Editing a minibinder against an Aha1-like domain

The target is the Activator of Hsp90 ATPase homologue 1/2-like C-terminal domain-containing protein from Bacteroidota.

Target sequence: MRKNTAIVWEAITNNELFKNWYFEIPDFELVLGATFHFYEPGAKRQFLHVCTILEIIPFKRFSHTWTHPDYSKGTTKVTWLLTEKDEFTTVTLQHSGIENLSDGGPDFAPENYQLGWDKILFNLHKFIEQ

Starting binder: MDIKEIVKELPDEDELYGLYVYDFPFSDDGKIIRGRKYVYENGKLYLIEEIEYDSKTKILKRKKIKKEIELPQ

Modelled complex:
Amino acid sequence: MRKNTAIVWEAITNNELFKNWYFEIPDFELVLGATFHFYEPGAKRQFLHVCTILEIIPFKRFSHTWTHPDYSKGTTKVTWLLTEKDEFTTVTLQHSGIENLSDGGPDFAPENYQLGWDKILFNLHKFIEQ
Amino acid sequence: MDIKEIVKELPDEDELYGLYVYDFPFSDDGKIIRGRKYVYENGKLYLIEEIEYDSKTKILKRKKIKKEIELPQ
Repeated sequence: MRKNTAIVWEAITNNELFKNWYFEIPDFELVLGATFHFYEPGAKRQFLHVCTILEIIPFKRFSHTWTHPDYSKGTTKVTWLLTEKDEFTTVTLQHSGIENLSDGGPDFAPENYQLGWDKILFNLHKFIEQ
Repeated sequence: MDIKEIVKELPDEDELYGLYVYDFPFSDDGKIIRGRKYVYENGKLYLIEEIEYDSKTKILKRKKIKKEIELPQ
């Protein structure tokens, strides 16, 4: 495993680092079946996220559910994948099943998730490059 | 890394999702960081945005496109 991959893995799995690029998630633990909770940034605390770890391949991939039980009965899935090629570590974020949140209304439209992940991944990049 | 190789290492999903791919360099010598954004629509994968970030100048460039990606099988 390359040093760059280990740095990225630490950033996406150590919740002490999340405040620098992600969400503040004090109850996050990278343990199969563990559940973690968080709200969107700010004081409003409108959208509770409830997520359960589904798969862990150290330094390679982990996935978890992504649900909003106050708004929707649907379940979505987020997968973080790290791959190596040449002089790069490639970070891939897949968020699947977003249509399952449609019963929660327009706040959960797929376009909103595209915008949110775009900002988050840019912030991860900025954090890694500091 | 080629998107067709990346998809082989992901769960096989045919539901609407966002797929974000960023290449992080191993050195700090001012490399250009390239990102790509994909979506599935109607069972097909589309490249919808290319991102280029110059870590020295802090200039971010975005190119919005829509190109179908032919996946194996």

All structures and binding outcomes here are computed predictions, and none comes from an assay.

Step 1. The binder receives Y20N and K31L. Y20, on its first strand, pairs backbones with target L93 and rests against L93, Q114, W117 and L121; loop residue K31 has no lasting contact. Is this variant a tighter or looser binder than the start? Prediction: much looser. No reliable binding pose emerges. Losing the ring's packing with nothing to replace it may be responsible, though K31L could contribute. The start remains the working design.

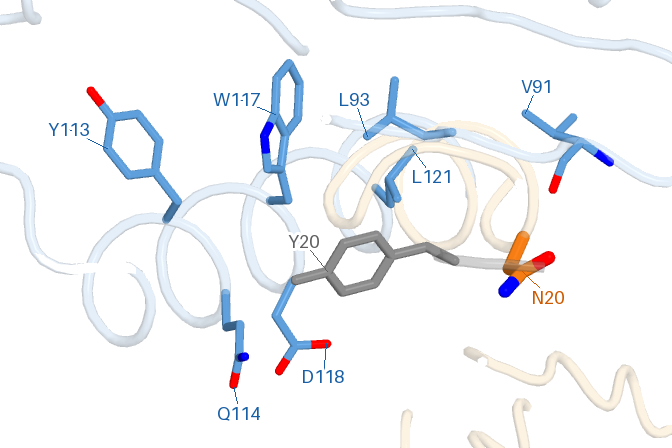
Y20N overlaid on the earlier pose near target L93, Q114, W117 and L121, with the old side chain gray, the new one orange and target residues blue. These views use one predicted model apiece and draw its polar contacts as dashes; some don't hold up in repeat predictions, and the text doesn't count them.

Step 2. L10R and Y20E put charges at two packing positions. Loop residue L10 lies against target L81, T92 and Q94. Would they tighten or loosen the grip? Prediction: loosen it greatly. The binder has no dependable placement. Burying charge is costly, and E20 might also repel target D118.

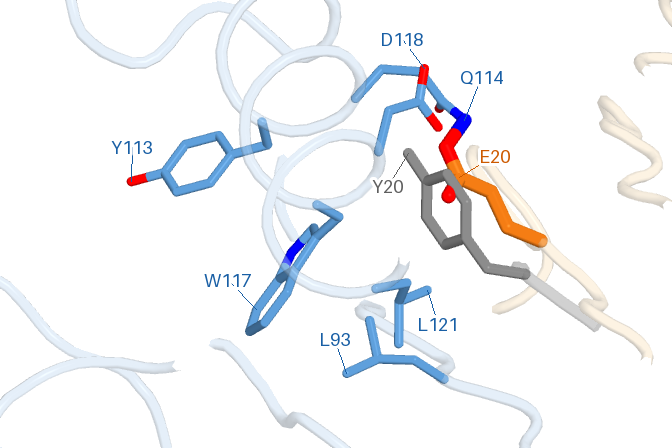
Y20E near target W117, D118 and L121.

Step 3. Suppose someone swaps in E5R and E13Y. Helix residue E5 grazes target K85, while loop residue E13 hydrogen-bonds to target S96. Is that an upgrade? Prediction: no, a large downgrade. Neither replacement holds a contact, and binder L10 leaves target T92. Giving up acids near target lysines plausibly hurts.

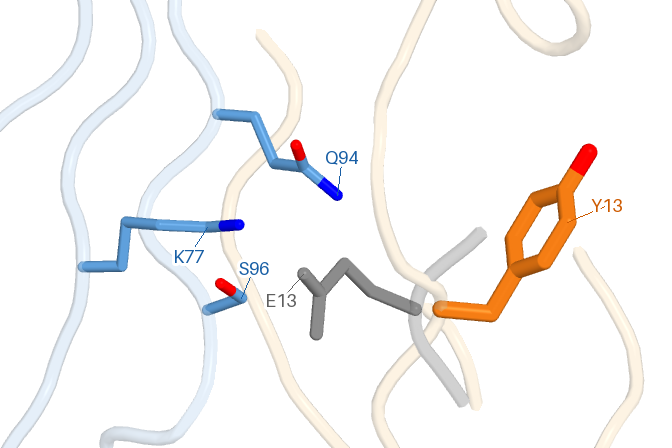
E13Y near target K77, Q94 and S96.

Step 4. V21A and F24M alter the first strand. V21 touches target T92; F24 pairs with the backbone of target T89 and nestles against V91, L124, H125 and I128. Does affinity go up or down? Prediction: far down. The complex is no longer modelled with confidence. Alanine is shorter and methionine more flexible, so either may fill its site poorly.

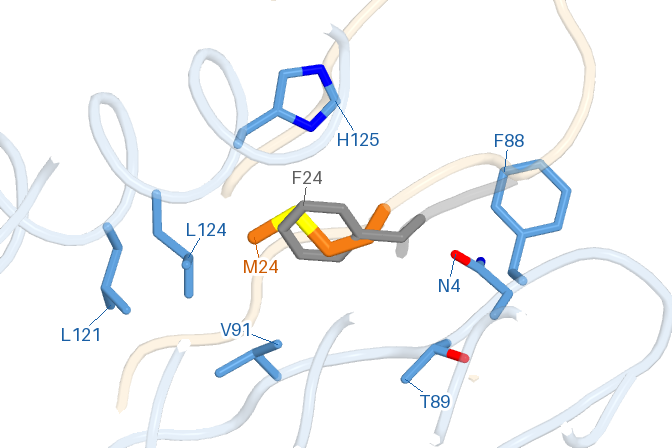
F24M near target V91, L124 and H125.

Step 5. P11L changes a loop proline that brushes target K77, T79 and Q94, and L19N changes a strand leucine lying on target T92 and Q94. Do they strengthen or weaken binding? Prediction: they weaken it sharply. No convincing pose remains, perhaps because the loop loses rigidity or the strand loses nonpolar cover.

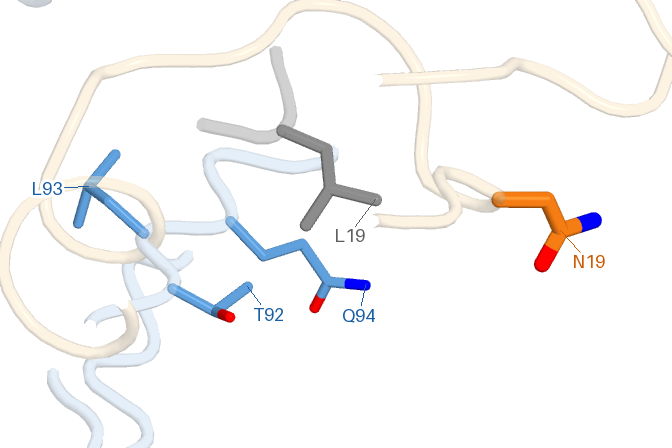
L19N overlaid on the earlier pose near target T92, L93 and Q94.

Step 6. L10A shortens the leucine on target L81, and D23A removes a strand aspartate that touches target F88 and hydrogen-bonds to T90. Are they harmful or helpful? Prediction: very harmful, apparently. The binder's position becomes uncertain. A methyl group probably replaces neither the leucine's bulk nor the aspartate's bond.

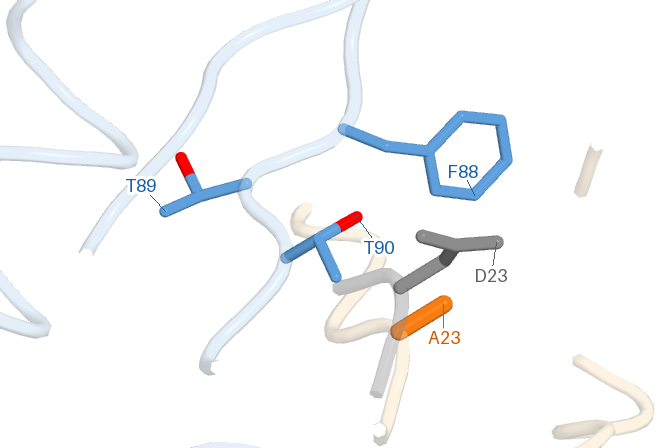
D23A near target F88, T89 and T90.

Step 7. D23Q lengthens the partner of target T90, while V39Q replaces a second-strand valine that skims target Q114. Is the variant tighter or looser than the working design? Prediction: looser. Q39 hydrogen-bonds to target Q114, but Q23 only grazes T90, V91 and T92, and binder L19, Y20 and F24 each lose some packing. The new bond seemingly cannot repay the poorer fit along the strand.

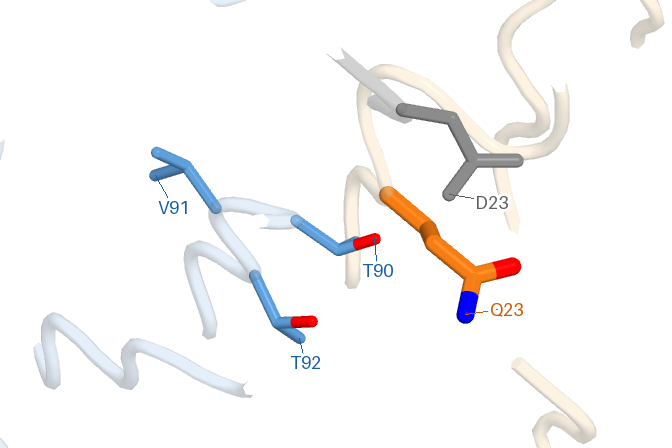
D23Q near target T90, V91 and T92, with the earlier binder overlaid on the new pose.

Step 8. L10F enlarges the residue on target L81, and F24Y adds a hydroxyl to the ring among target V91, L124, H125 and I128. Would the grip tighten or loosen? Prediction: loosen. F10 keeps leucine's partners and adds target T79. Y24 retains its backbone bond but packs only against H125, suggesting that the hydroxyl suits this greasy pocket poorly. Neither edit is tested alone.

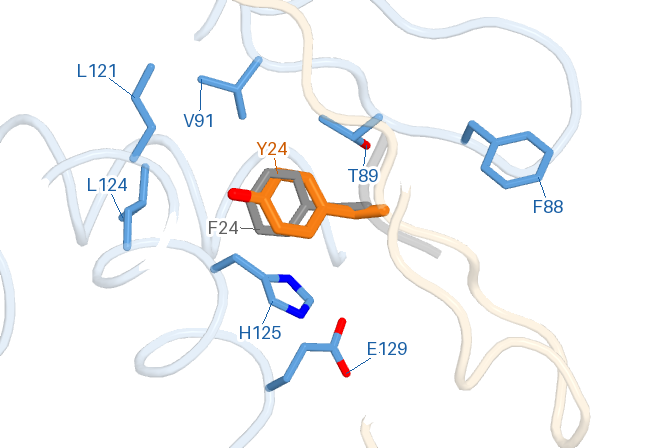
F24Y near target V91, L124 and H125.

Step 9. Suppose L10Q replaces the leucine on target L81, and E15H replaces a loop glutamate lightly touching target S96, G97 and N100. Is that an upgrade? Prediction: no, a steep downgrade. No trustworthy pose is found. As with arginine, a polar group at position 10 may be a poor neighbor for L81.

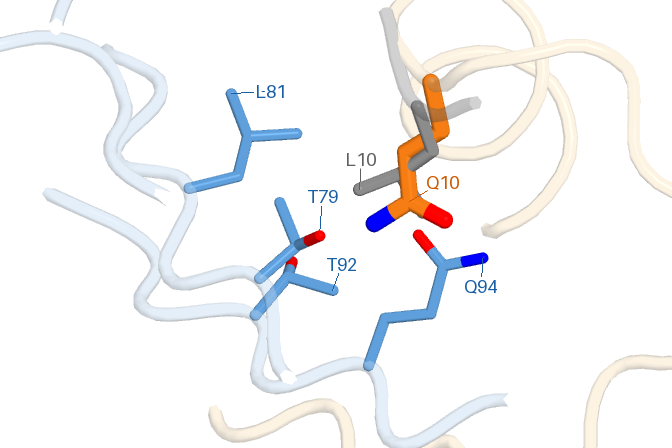
L10Q near target T79, L81, T92 and Q94.

Step 10. M1H changes the terminal residue resting on target T83 and K85, and Y20R changes the ring beside target W117 and L121. Do they push affinity up or down? Prediction: a long way down. The modelled binder finds no settled position. Arginine could in principle pair with target D118, but may fit the site badly.

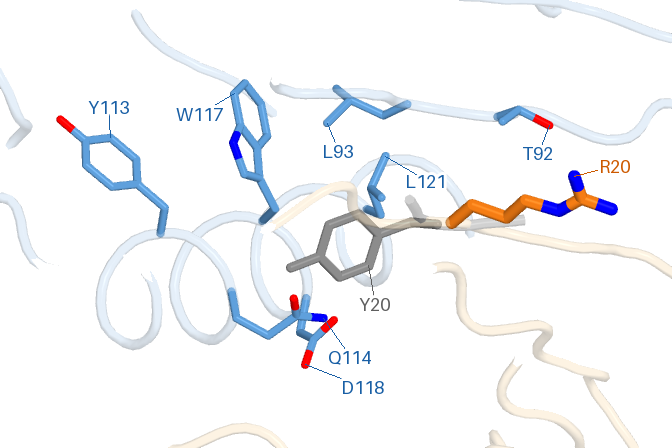
Y20R near target W117, D118 and L121.

Step 11. L10S puts a small polar residue against target L81, and D23L puts a nonpolar one where aspartate bonds to target T90. Is binding strengthened or weakened? Prediction: greatly weakened. There is no credible pose. Each edit reverses its position's character, likely costing packing at one and a hydrogen bond at the other.

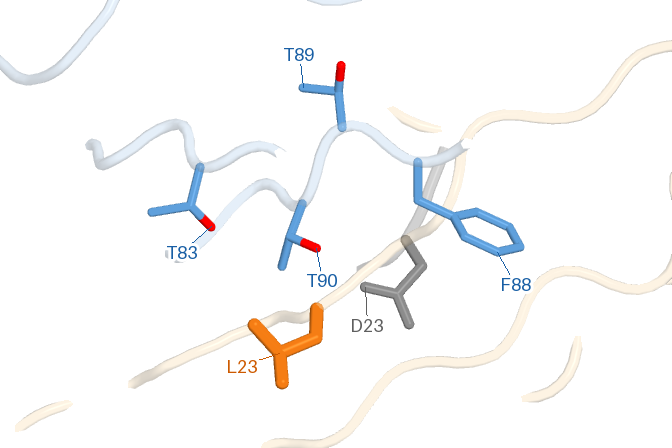
D23L overlaid on the earlier pose near target F88, T89 and T90.

Step 12. D2N alters a residue with no regular target contact, and E15D shortens the glutamate skirting target S96, G97 and N100. Harmful or helpful? Prediction: harmful, apparently. N2 stays free, D15 just reaches target E99, and binder L10 slips off target T92. These contacts do not clearly explain the decline. The working design is still the start.

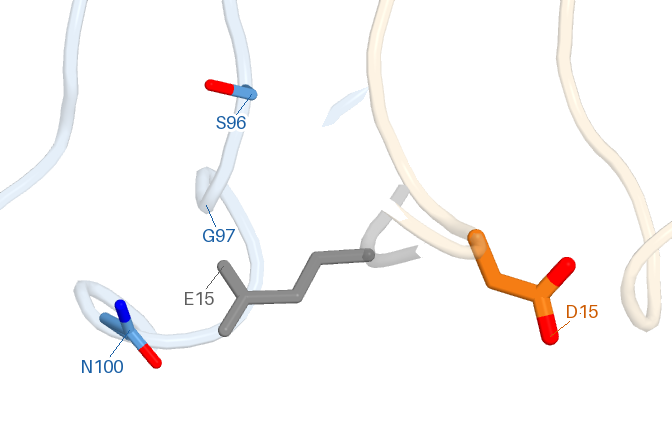
E15D near target S96, G97 and N100.

Step 13. The edits are L16R and K37V. Loop residue L16 pairs backbones with target G97 and touches P110; K37, on the second strand, forms a salt bridge with target D118. Is this variant tighter or looser? Prediction: much tighter. R16 keeps both contacts and adds a salt bridge with target E99. V37 trades its bridge for packing on target Q114, while binder Y22 gains target F122 and binder E49 bonds to Q114. Charge pairing and repacking may both help. Both edits enter the working design.

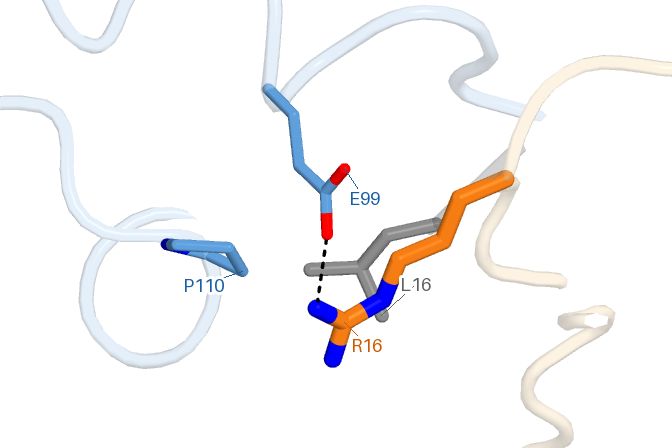
L16R near target E99 and P110.

Step 14. I6V and E9L alter the binder's helix. I6 rests on target T92; E9 forms a salt bridge with target K60, makes a backbone hydrogen bond to R61 and touches L81. Would they tighten or loosen the grip? Prediction: loosen it severely. The pose becomes unreliable. Leucine cannot pair with K60 and valine offers less bulk, so the helix may lose its footing.

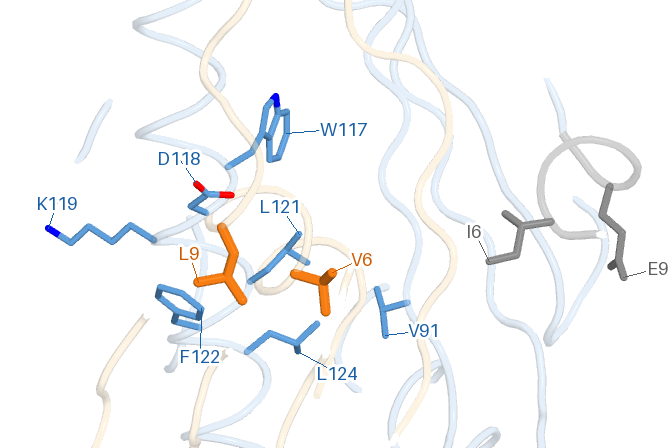
E9L and I6V overlaid on the earlier pose, with target V91, W117, L121 and F122 drawn.

Step 15. Suppose E13Q and L60Y go in. E13 now forms a salt bridge with target K77 besides bonding to S96, and L60, on the fourth strand, touches target F122. Is that an upgrade? Prediction: no, a major downgrade. Y60 stays on F122, but Q13 disengages, as Y13 did. Although binder D12 takes over both bonds, binder L10, P11 and E15 lose packing. The acid at 13 may keep this loop seated.

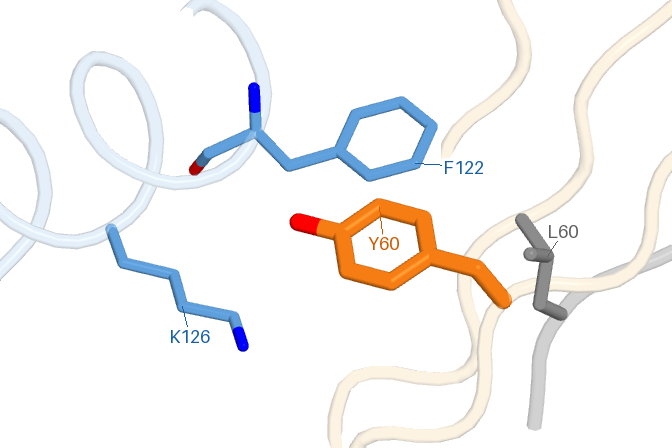
L60Y near target F122 and K126.

Step 16. G18I and Y20N change the first strand. G18 pairs only its backbone with target H95; Y20 pairs with target L93 and now packs on L93, Q114 and W117. Does affinity move up or down? Prediction: up. Both backbone bonds survive. I18 packs against target P110 and Q114, while N20 touches W117 and hydrogen-bonds to D118 and the Q114 backbone. Isoleucine may supply packing that lets a smaller, polar residue serve at 20. Step 1 had a different partner edit and background, so the credit is unassigned. Both edits join the working design.

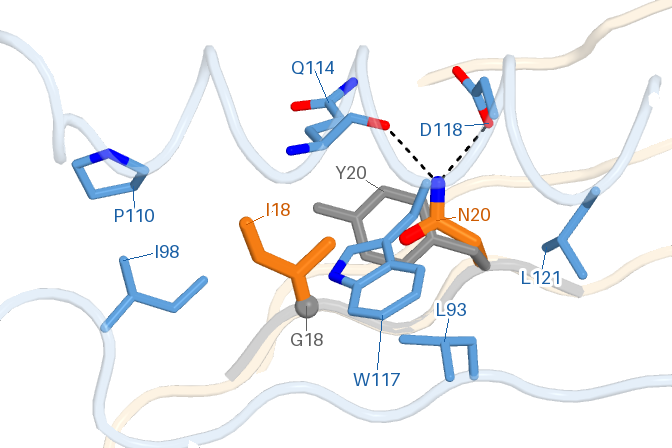
G18I and Y20N near target P110, Q114, W117 and D118.

Step 17. V21L enlarges the valine on target T92, and I33K replaces a second-strand isoleucine lying against target F122 and H125. Do they strengthen or weaken binding? Prediction: they weaken it. L21 also reaches target T90, but K33 has no stable contact and binder N20 loses its bonds to target Q114 and D118. Lost nonpolar cover or a nudged strand could explain this.

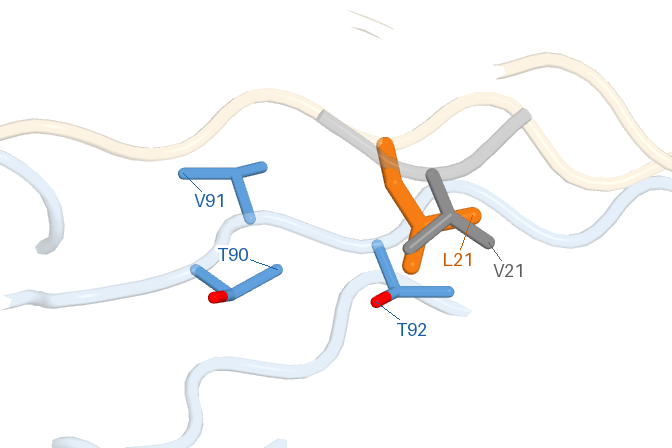
V21L near target T90, V91 and T92.

The best design is that of step 16, carrying L16R, G18I, Y20N and K37V. It has a confidently modelled interface and is predicted to bind far better than the start.

Final binder: MDIKEIVKELPDEDERYILNVYDFPFSDDGKIIRGRVYVYENGKLYLIEEIEYDSKTKILKRKKIKKEIELPQ

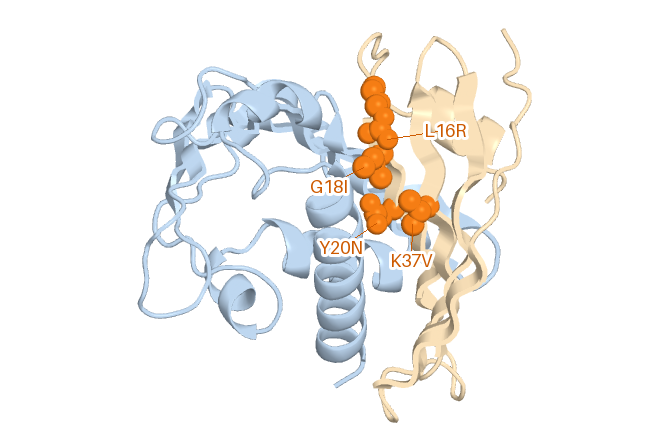
The final complex, with the target pale blue, the binder pale orange and side chains that differ from the start as orange spheres.

Because every edit comes with a partner, preferences at single positions are inferences. The predictions favor a binder whose residues 16, 18, 20, 22 and 24 pair backbones with target G97, H95, L93, V91 and T89. They favor nonpolar side chains alongside: binder I6, L10 and V21 over target L81 and T92, F24 among target V91, L124, H125 and I128, and I33 on target F122 and H125. Binder N20 suits target Q114 and D118 in a design that also has I18 and V37 packing on Q114.

At the edges, the predictions favor complementary charges, with binder E9, E13 and R16 facing target K60, K77 and E99, and a short hydrogen-bonding D23 beside target T90. They argue against small or polar residues at binder position 10, charges at 20 or 33, methionine or tyrosine at 24, and removing the acids at 9, 13 and 23.